Engineer: The target is a three-helix bundle dimerization domain-containing protein from the Terrabacteria group, possibly just one domain of it. The site is mostly helical, with a short stretch of loop.

Target sequence: MTAESTASNHVLMPSSDEIRRLEELPDRLAQRFPAISTWTITTIVHEVHHGFDGRPVREFVPLLVERVAARQLVSAVR

Starting antibody Fv: VH: QITLKESGPTLVKPTQTLTLTCTFSGFSLSAFSRFISWIRQPPGKALEWLASISSDDRKFYNPSLKSRLTVTKDTSKNQVVLTMTNMDPVDTATYYCARTRLHAFAYWGQGTLVTVSS VL: DIQMTQSPSSLSTSVGDRVTITCRASQDISNYLAWYQQKPGKAPKLLIYDASSLHSGVASRFSGSGSGTDFTFTISSLQPEDVATYFCQQLFSNPMTFGQGTKLEIK

The predicted pose of the binder on its target:
């Protein structure tokens, strides 16, 4: 363990990699759910992501956001 | 405390371009998961959504008005700008900016009345 | 475009009465429906989101129900400060659209 790995954690700020992965989600989900507008899909991704605000461990946030958002979208078209 | 405020001209002549600015505080567009929308209300009539812009610069327009609308943001100034071309007296309305949360417009500015008249 | 049709268009009733307003969508919008209150000269205020969820700070006498195409907004016991226009809005499809409103007055 190094001092660098423990000293720099700003748990409330998403990394640029997290943001980049999140920005890809609405278009990817829109391909799976063409009946729902991209506007609606984008708002769902944003609201699901708000649920992870303040989480200290963020490595899997984009995957979890996609999974939760997709589940909501499946429910909305059934 | 989240606040939004619309600014711009209150009187516009037909054919002119309207530019409105929404200035907000209590949140930043530099973070993901932020959405600002423009909505108008003609006197005594239903609200009509115009355009939206997200913190990741996704832009959405009402299809019936898309050719006349442009929405942009200036994250450093906490501002969103709406431009609407070729104004007509039927565009007379109160123009609002709002922040989208909870799949709804959770926070609204006070609105600004724009009158289009010769 | 998804049309949102409200009923009634206006309503006059007494303090303490139960108020019911309906909103019908021209196609299935799941539960992506909001209810707003608007007083003259003021911006709308969000009351209900996702058809039935009460927005923070909103009085418990307000409620919403429904999904799909038929939605109901209820004030359990009308208060003097509830005089306003109420309208629904869908956020399922672009363009998002609003109902024409129900004007609520006290006799």
């Amino acid at each position: 363990m190094t001092a660098e790995s423990t000293a720099s954690n700003h748990v409330l700020m998403p990394s640029s990699d997290e943001i980049r992965r999140l920005e890809e989600l609405p278009d990817r989900l829109a391909q799976r759910f063409p009946a729902i507008s991209t506007w609606t899909i984008t708002t769902i991704v944003h609201e699901v992501h708000h649920g992870f605000d303040g989480r200290p461990v963020r490595e899997f946030v984009p995957l979890l956001v996609e999974r939760v958002a997709a589940r909501q979208l499946v429910s909305a078209v059934r | 405390q989240i606040t939004l405020k619309e600014s711009g001209p209150t009187l516009v002549k037909p054919t002119q371009t309207l530019t409105l600015t929404c200035t907000f505080s209590g949140f930043s567009l530099s973070a993901f998961s932020r959405f600002i929308s423009w909505i108008r209300q003609p006197p005594g009539k239903a609200l009509e959504w115009l355009a939206s812009i997200s913190s990741d610069d996704r832009k959405f327009y009402n299809p019936s008005l898309k050719s006349r609308l442009t929405v942009t943001k200036d994250t450093s100034k906490n501002q969103v700008v709406l431009t609407m071309t070729n104004m007509d007296p039927v565009d007379t309305a109160t123009y609002y900016c709002a922040r989208t949360r909870l799949h709804a417009f959770a926070y609204w500015g006070q609105g600004t009345l724009v009158t289009v008249s010769s | 475009d998804i049309q949102m049709t409200q009923s009634p268009s206006s309503l006059s009733t007494s303090v303490g009465d139960r108020v019911t307003i309906t909103c019908r969508a021209s196609q299935d919008i799941s539960n992506y429906l909001a209810w707003y209150q608007q007083k003259p000269g003021k911006a709308p205020k969000l009351l209900i989101y996702d058809a039935s969820s009460l927005h923070s700070g909103v009085a418990s006498r307000f409620s919403g129900s429904g999904s799909g195409t038929d939605f109901t907004f209820t004030i359990s016991s009308l208060q003097p400060e509830d005089v306003a226009t109420y309208f629904c809005q869908q956020l399922f499809s672009n363009p998002m659209t609003f109902g024409q409103g129900t004007k609520l007055e006290i006799k």

Analyst: Every structure and outcome here reflects a computed view of the interface rather than a measurement. Numbering is sequential along each chain. Antibody residues are marked heavy or light, and the rest belong to the target.

Engineer: Heavy S37 in CDR-H1 grazes W39, while heavy R101 in CDR-H3 lies against E47 and H50 and forms a salt bridge with E47. Does heavy S37T + heavy R101N outperform the starting design, our reference, at binding?

Analyst: No, it is predicted to underperform badly. No reliable pose emerges, so new contacts cannot be read. Losing the charge opposite E47 may matter, but the two replacements cannot be separated.

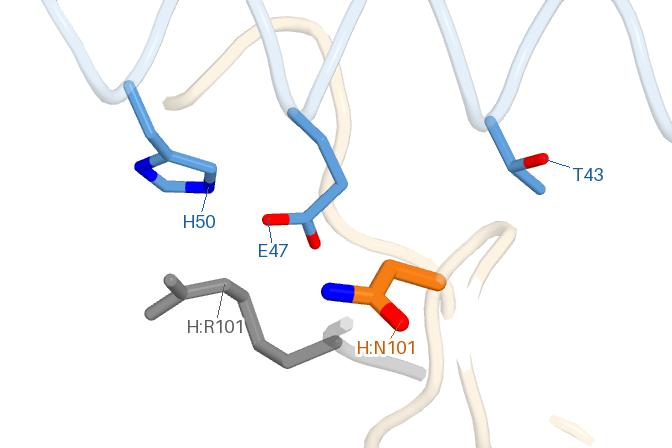
Heavy R101N is overlaid on the earlier pose near T43, E47 and H50, with the old side chain gray, the new one orange and target residues blue. Throughout, dashed lines are the polar contacts of just the one model drawn; the text counts only contacts that most of the models share.

Engineer: Heavy H103 in CDR-H3 touches T43 and I44. Up, down or flat: how does heavy H103I affect binding?

Analyst: Sharply up in the prediction, and this becomes the reference. Isoleucine keeps the I44 contact, and a nonpolar side chain probably suits that neighbor better. Heavy F105 now meets W39, and light Y32 reaches I36 and T40, although some heavy-chain packing elsewhere is lost.

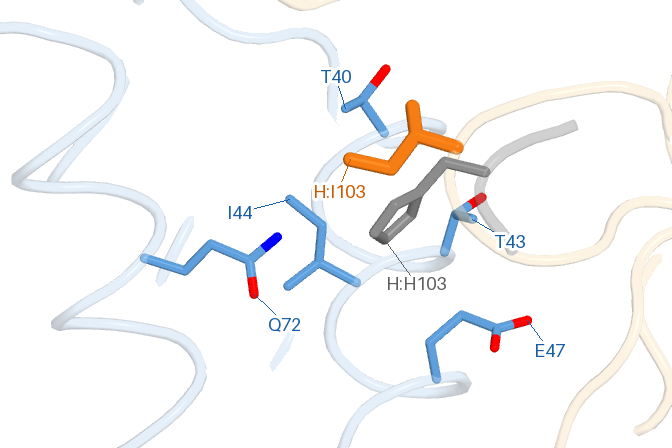
Heavy H103I is shown with T40, T43, I44, E47 and Q72.

Engineer: Light Y32 in CDR-L1 rests on I36, T40 and A76. Is light Y32M an upgrade?

Analyst: No, more of a predicted sidegrade, so the reference stays. Methionine keeps I36 and T40 but loses A76, suggesting that the ring is dispensable.

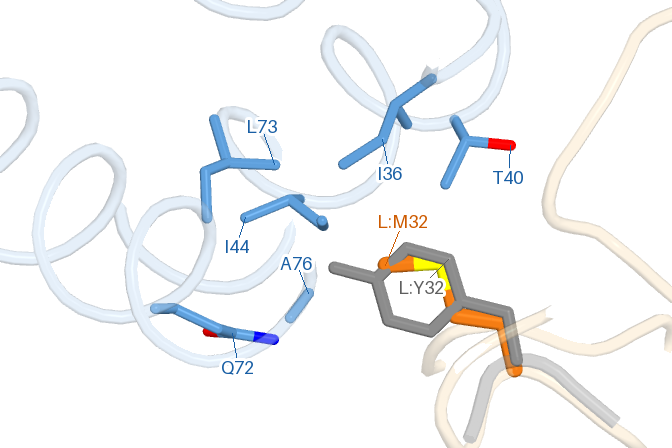
Light Y32M is shown with I36, T40, I44, Q72, L73 and A76.

Engineer: Light S30 in CDR-L1 touches A76 and hydrogen-bonds to its backbone. Light F92 in CDR-L3 contacts A35 and I36 and shares a backbone hydrogen bond with S37. Does light S30L + light F92M still hold onto the target as well as before?

Analyst: Yes, and it is predicted to hold even better, making it the new reference. Leucine trades the hydrogen bond for nonpolar contact with I36, A76 and V77. Methionine keeps the old contacts and adds a backbone hydrogen bond to S37. Covering the hydrophobic patch plausibly helps, but either replacement could be responsible.

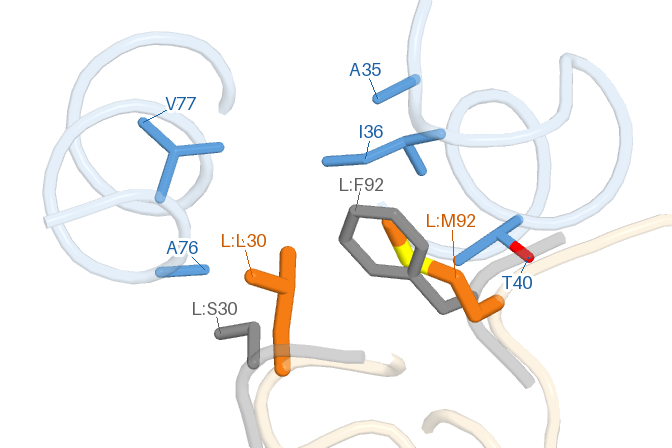
Light S30L + light F92M is shown with A35, I36, T40, A76 and V77.

Engineer: Heavy F32 in CDR-H1 nestles among L22, V45, H46 and H49, and heavy I103 touches I44. Does heavy F32K + heavy I103Y improve recognition of the target?

Analyst: No, predicted recognition worsens greatly. Lysine gives up the ring's packing for a salt bridge with D53, while tyrosine touches T43, I44 and E47. Vacating a largely hydrophobic patch is a likely cost, though the bulkier tyrosine may contribute.

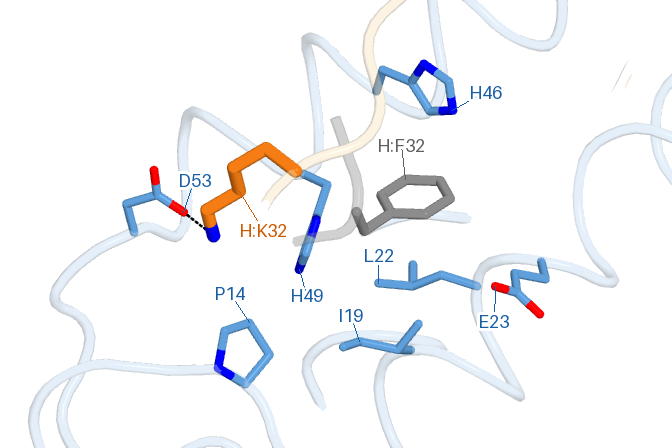
Heavy F32K is shown with P14, I19, L22, E23, H46, H49 and D53.

Engineer: Heavy S33 in CDR-H1 hydrogen-bonds to H46 through its backbone. Is heavy S33G neutral for binding?

Analyst: Yes, neutral as modelled, and the reference keeps serine. Glycine makes the same bond, which probably explains why the side chain is not missed.

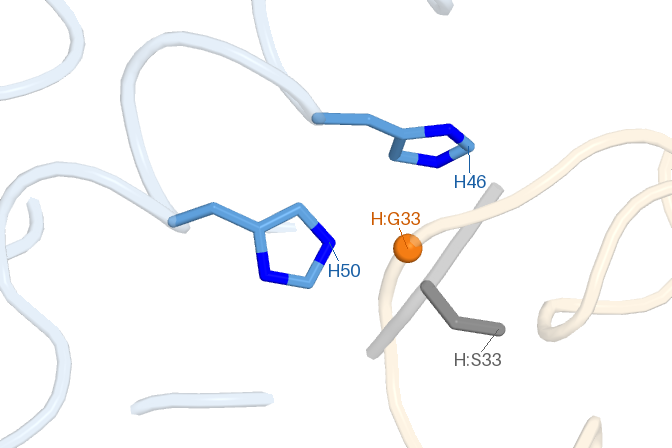
Heavy S33G is shown with H46 and H50.

Engineer: Heavy R58 in CDR-H2 forms a salt bridge with D27, hydrogen-bonds to the E23 backbone and touches P26 and T42. Does heavy R58Y outperform the reference?

Analyst: No, its computed binding is far poorer. Tyrosine preserves the hydrogen bond and packing but has no charge to pair with D27, the likely cause. The bridge from heavy R101 to E47 also disappears.

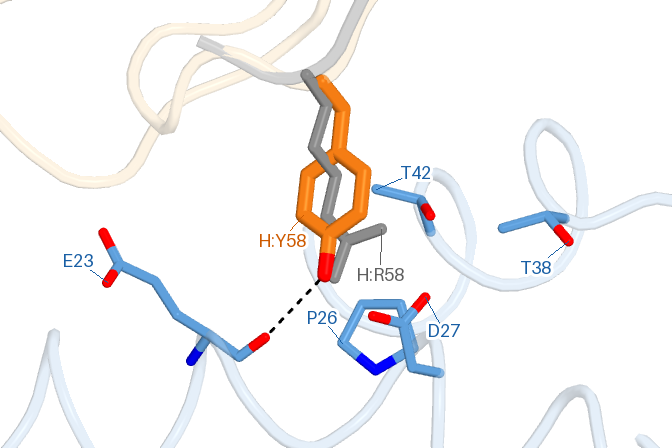
Heavy R58Y is shown with E23, P26, D27, T38 and T42.

Engineer: Heavy S33 has its backbone bond to H46, and heavy F35 in the same loop lies against W39 and T42. Does heavy S33P + heavy F35Y send binding up, down or leave it flat?

Analyst: Down, by prediction. Proline keeps the bond and adds packing against H46, while tyrosine retains W39 and T42, so the contacts don't explain the drop. A stiffer loop or a poorly accommodated hydroxyl might.

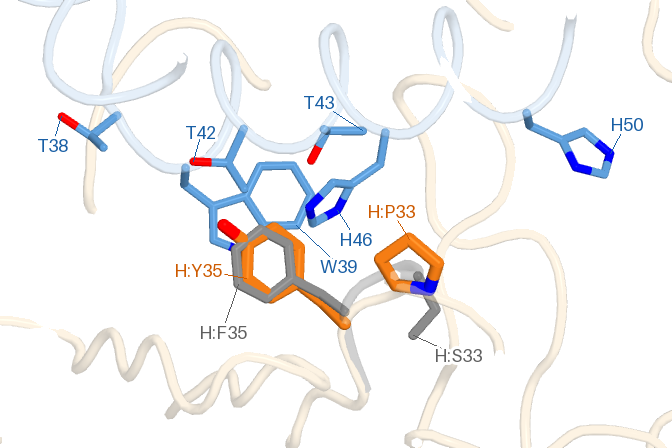
Heavy S33P + heavy F35Y is shown with T38, W39, T42, T43, H46 and H50.

Engineer: Heavy S30 in CDR-H1 only brushes M13, as light S93 in CDR-L3 does S37. Is heavy S30G + light S93T an upgrade?

Analyst: No, a sidegrade is expected, and neither carries forward. Glycine still brushes M13, and threonine skims A35 and S37. Other heavy residues gain contacts with I19, E23 and H46, but the replaced positions seem too peripheral to matter much.

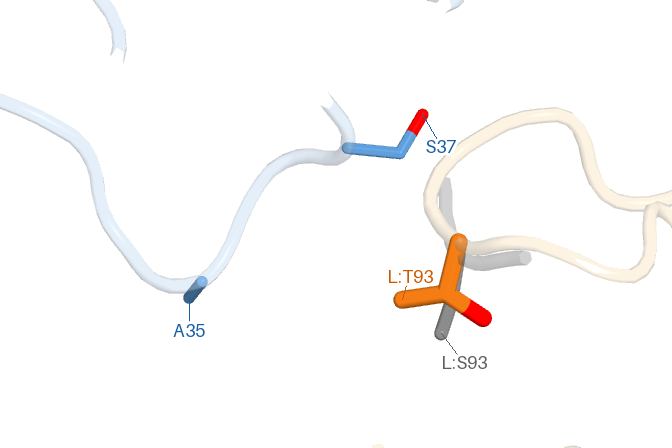
Light S93T is shown with A35 and S37.

Engineer: In the reference, light Y32 touches I36, T40, I44 and A76, and light M96 in CDR-L3 touches W39. Does light Y32F + light M96L hold on as well as before?

Analyst: Yes, just as well in the prediction, leaving the reference unchanged. Phenylalanine keeps all but A76, and leucine still meets W39. Similar nonpolar surfaces apparently do similar work.

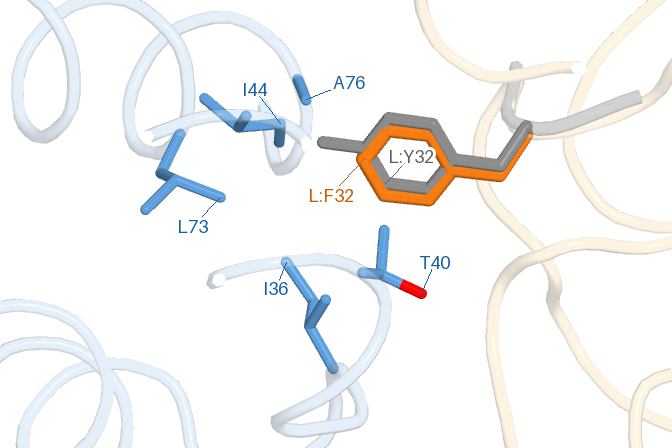
Light Y32F is shown with I36, T40, I44, L73 and A76.

Engineer: Heavy S54 in CDR-H2 just reaches H46. Does heavy S54Q confer improved recognition?

Analyst: No, modelled recognition worsens. Glutamine grazes T42 instead, and heavy R58 loses P26, although CDR-H1 gains packing against E23 and H46. The longer side chain may disturb the nearby arginine.

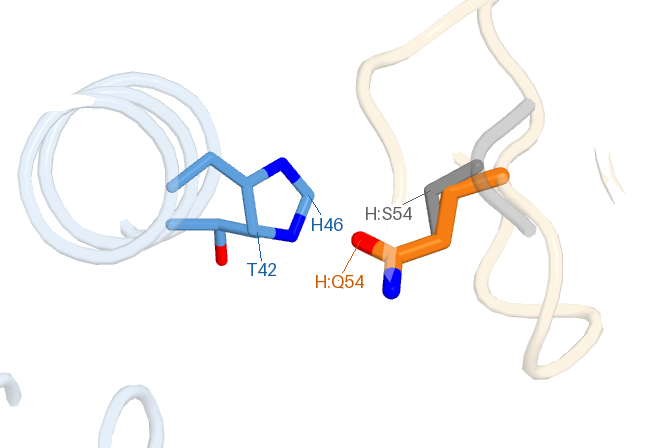
Heavy S54Q is shown with T42 and H46.

Engineer: Return to light Y32, against I36, T40, I44 and A76. Is light Y32F alone a neutral change?

Analyst: Yes, it is predicted to be neutral, and tyrosine stays. Phenylalanine keeps all those contacts, so the hydroxyl appears unnecessary. Elsewhere, light L30 loses A76 while heavy F32 gains I19 and E23.

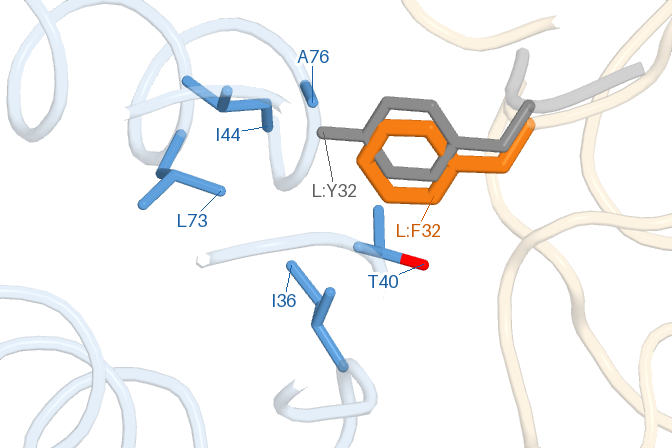
Light Y32F on its own is shown with I36, T40, I44, L73 and A76.

Engineer: Light L91 in CDR-L3 sits against W39, and its backbone hydrogen-bonds to T40. Does light L91F outperform the reference?

Analyst: No, it is expected to underperform. Both interactions persist, and CDR-H3 even gains packing against T43 and E47, so the contacts offer no clear reason. The ring may simply fit less comfortably beside W39.

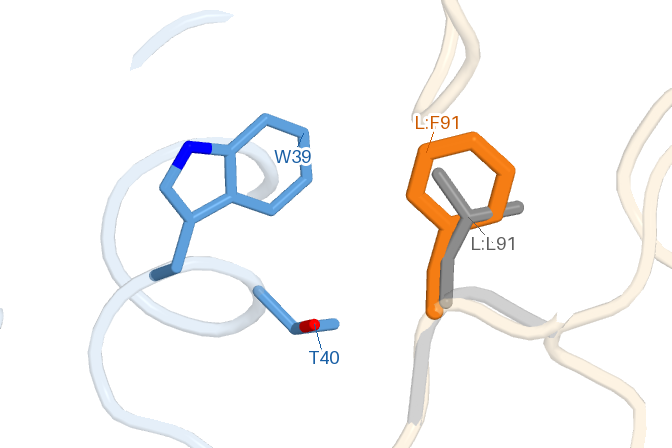
Light L91F is shown with W39 and T40.

Engineer: Heavy S30 and light S93 make glancing contact with M13 and S37, respectively. Up, down or flat for heavy S30Y + light S93N?

Analyst: Predicted binding is flat, so the reference stands. Tyrosine settles against M13, and asparagine skims A35, I36, S37 and T40. Heavy R101 loses its bridge to E47, so either the changes offset each other or that bridge is not essential.

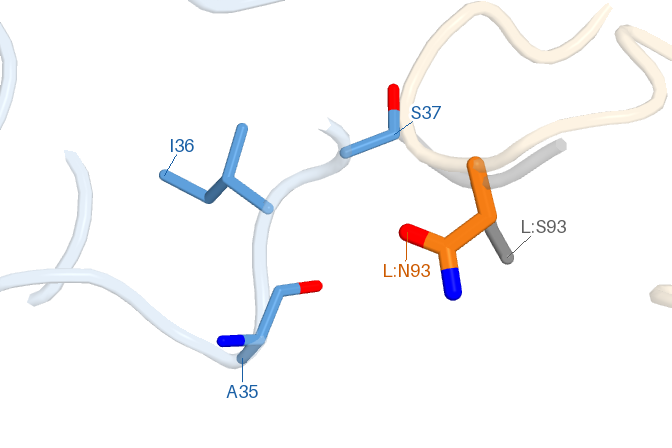
Light S93N is shown with A35, I36 and S37.

Engineer: Heavy F105 in CDR-H3 and light L91 both touch W39, and the latter's backbone bonds to T40. Is heavy F105N + light L91D an upgrade?

Analyst: No, a large predicted downgrade, with a pose too uncertain to describe. Putting polar and charged groups beside the tryptophan probably spoils its hydrophobic surroundings, though neither replacement can be blamed alone.

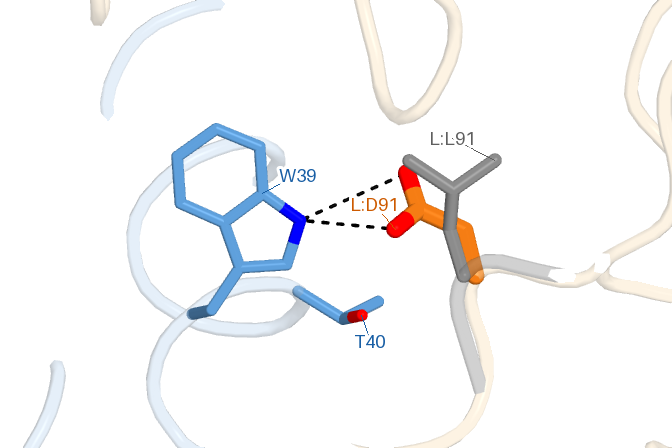
Light L91D is shown with W39 and T40.

Engineer: Heavy S33 bonds to H46 through its backbone, and heavy T100 in CDR-H3 touches W39. Does heavy S33G + heavy T100V still hold on as well?

Analyst: Yes, and even better by prediction, so the pair enters the reference. Glycine now only grazes H46 and H50, while valine keeps W39. Heavy F32 gains I19 and E23, and heavy R101 adds packing against E47. Since heavy S33G alone is neutral, valine is the likely contributor, perhaps together with glycine. It swaps threonine's hydroxyl for a methyl, which should suit the tryptophan ring.

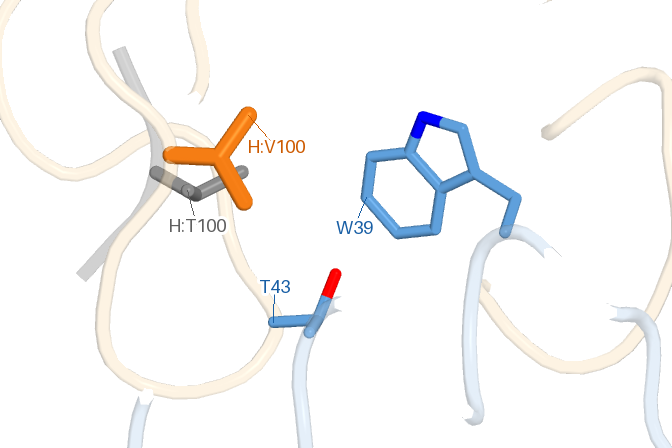
Heavy T100V is shown with W39 and T43.

Engineer: Heavy F35 now contacts W39, T42 and H46. Light M92 lies against A35 and I36, with backbone hydrogen bonds to S37 and T40. Does heavy F35V + light M92D improve recognition?

Analyst: No, computed recognition is much worse. Valine reaches only W39. Aspartate still bonds to S37 and T40 and gains a salt bridge with R78, but leaves A35 and I36. Other heavy-chain contacts with I19, T43 and W39 also vanish. The combined loss of packing probably outweighs the new charge pair.

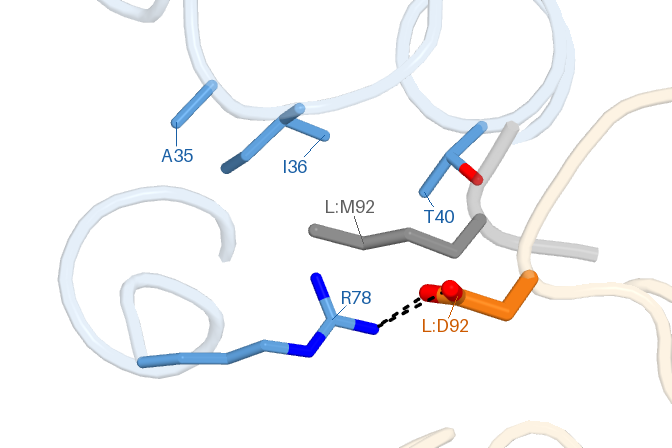
Light M92D is shown with A35, I36, T40 and R78.

Engineer: Which design comes out best overall?

Analyst: The one carrying heavy S33G + heavy T100V + heavy H103I + light S30L + light F92M. Its predicted binding is far better than the starting design's, and its interface is modelled with confidence.

Its sequence: VH: QITLKESGPTLVKPTQTLTLTCTFSGFSLSAFGRFISWIRQPPGKALEWLASISSDDRKFYNPSLKSRLTVTKDTSKNQVVLTMTNMDPVDTATYYCARVRLIAFAYWGQGTLVTVSS VL: DIQMTQSPSSLSTSVGDRVTITCRASQDILNYLAWYQQKPGKAPKLLIYDASSLHSGVASRFSGSGSGTDFTFTISSLQPEDVATYFCQQLMSNPMTFGQGTKLEIK

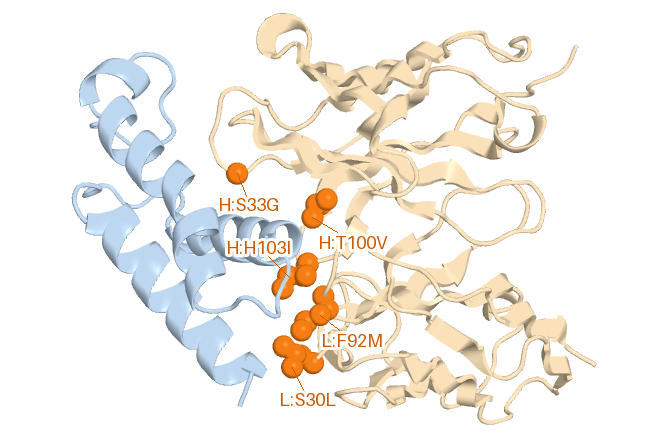
The whole complex shows the target in pale blue and the antibody in pale orange, with side chains that differ from the start as orange spheres.

Engineer: What does this target want from a binder?

Analyst: The predictions favor a nonpolar enclosure for W39, built from aromatic heavy F35, heavy F60 and heavy F105 and aliphatic heavy V100, light L91 and light M96. They also favor hydrophobic side chains around it: heavy I103 against I44, light L30 against I36, A76 and V77, light M92 against A35 and I36, and the ring of heavy F32 by L22 and V45. The clearest charge preference is for heavy R58 opposite D27, with weaker evidence for heavy R101 opposite E47. Light Y32 tolerates phenylalanine or methionine, and the peripheral heavy S30 and light S93 accept variety.

They disfavor extra bulk at heavy S54 or light L91, and losing the arginine opposite D27. Paired replacements, which are less conclusive, also argue against polar groups around W39, proline at heavy position 33, and trading hydrophobic packing for a salt bridge at the rim.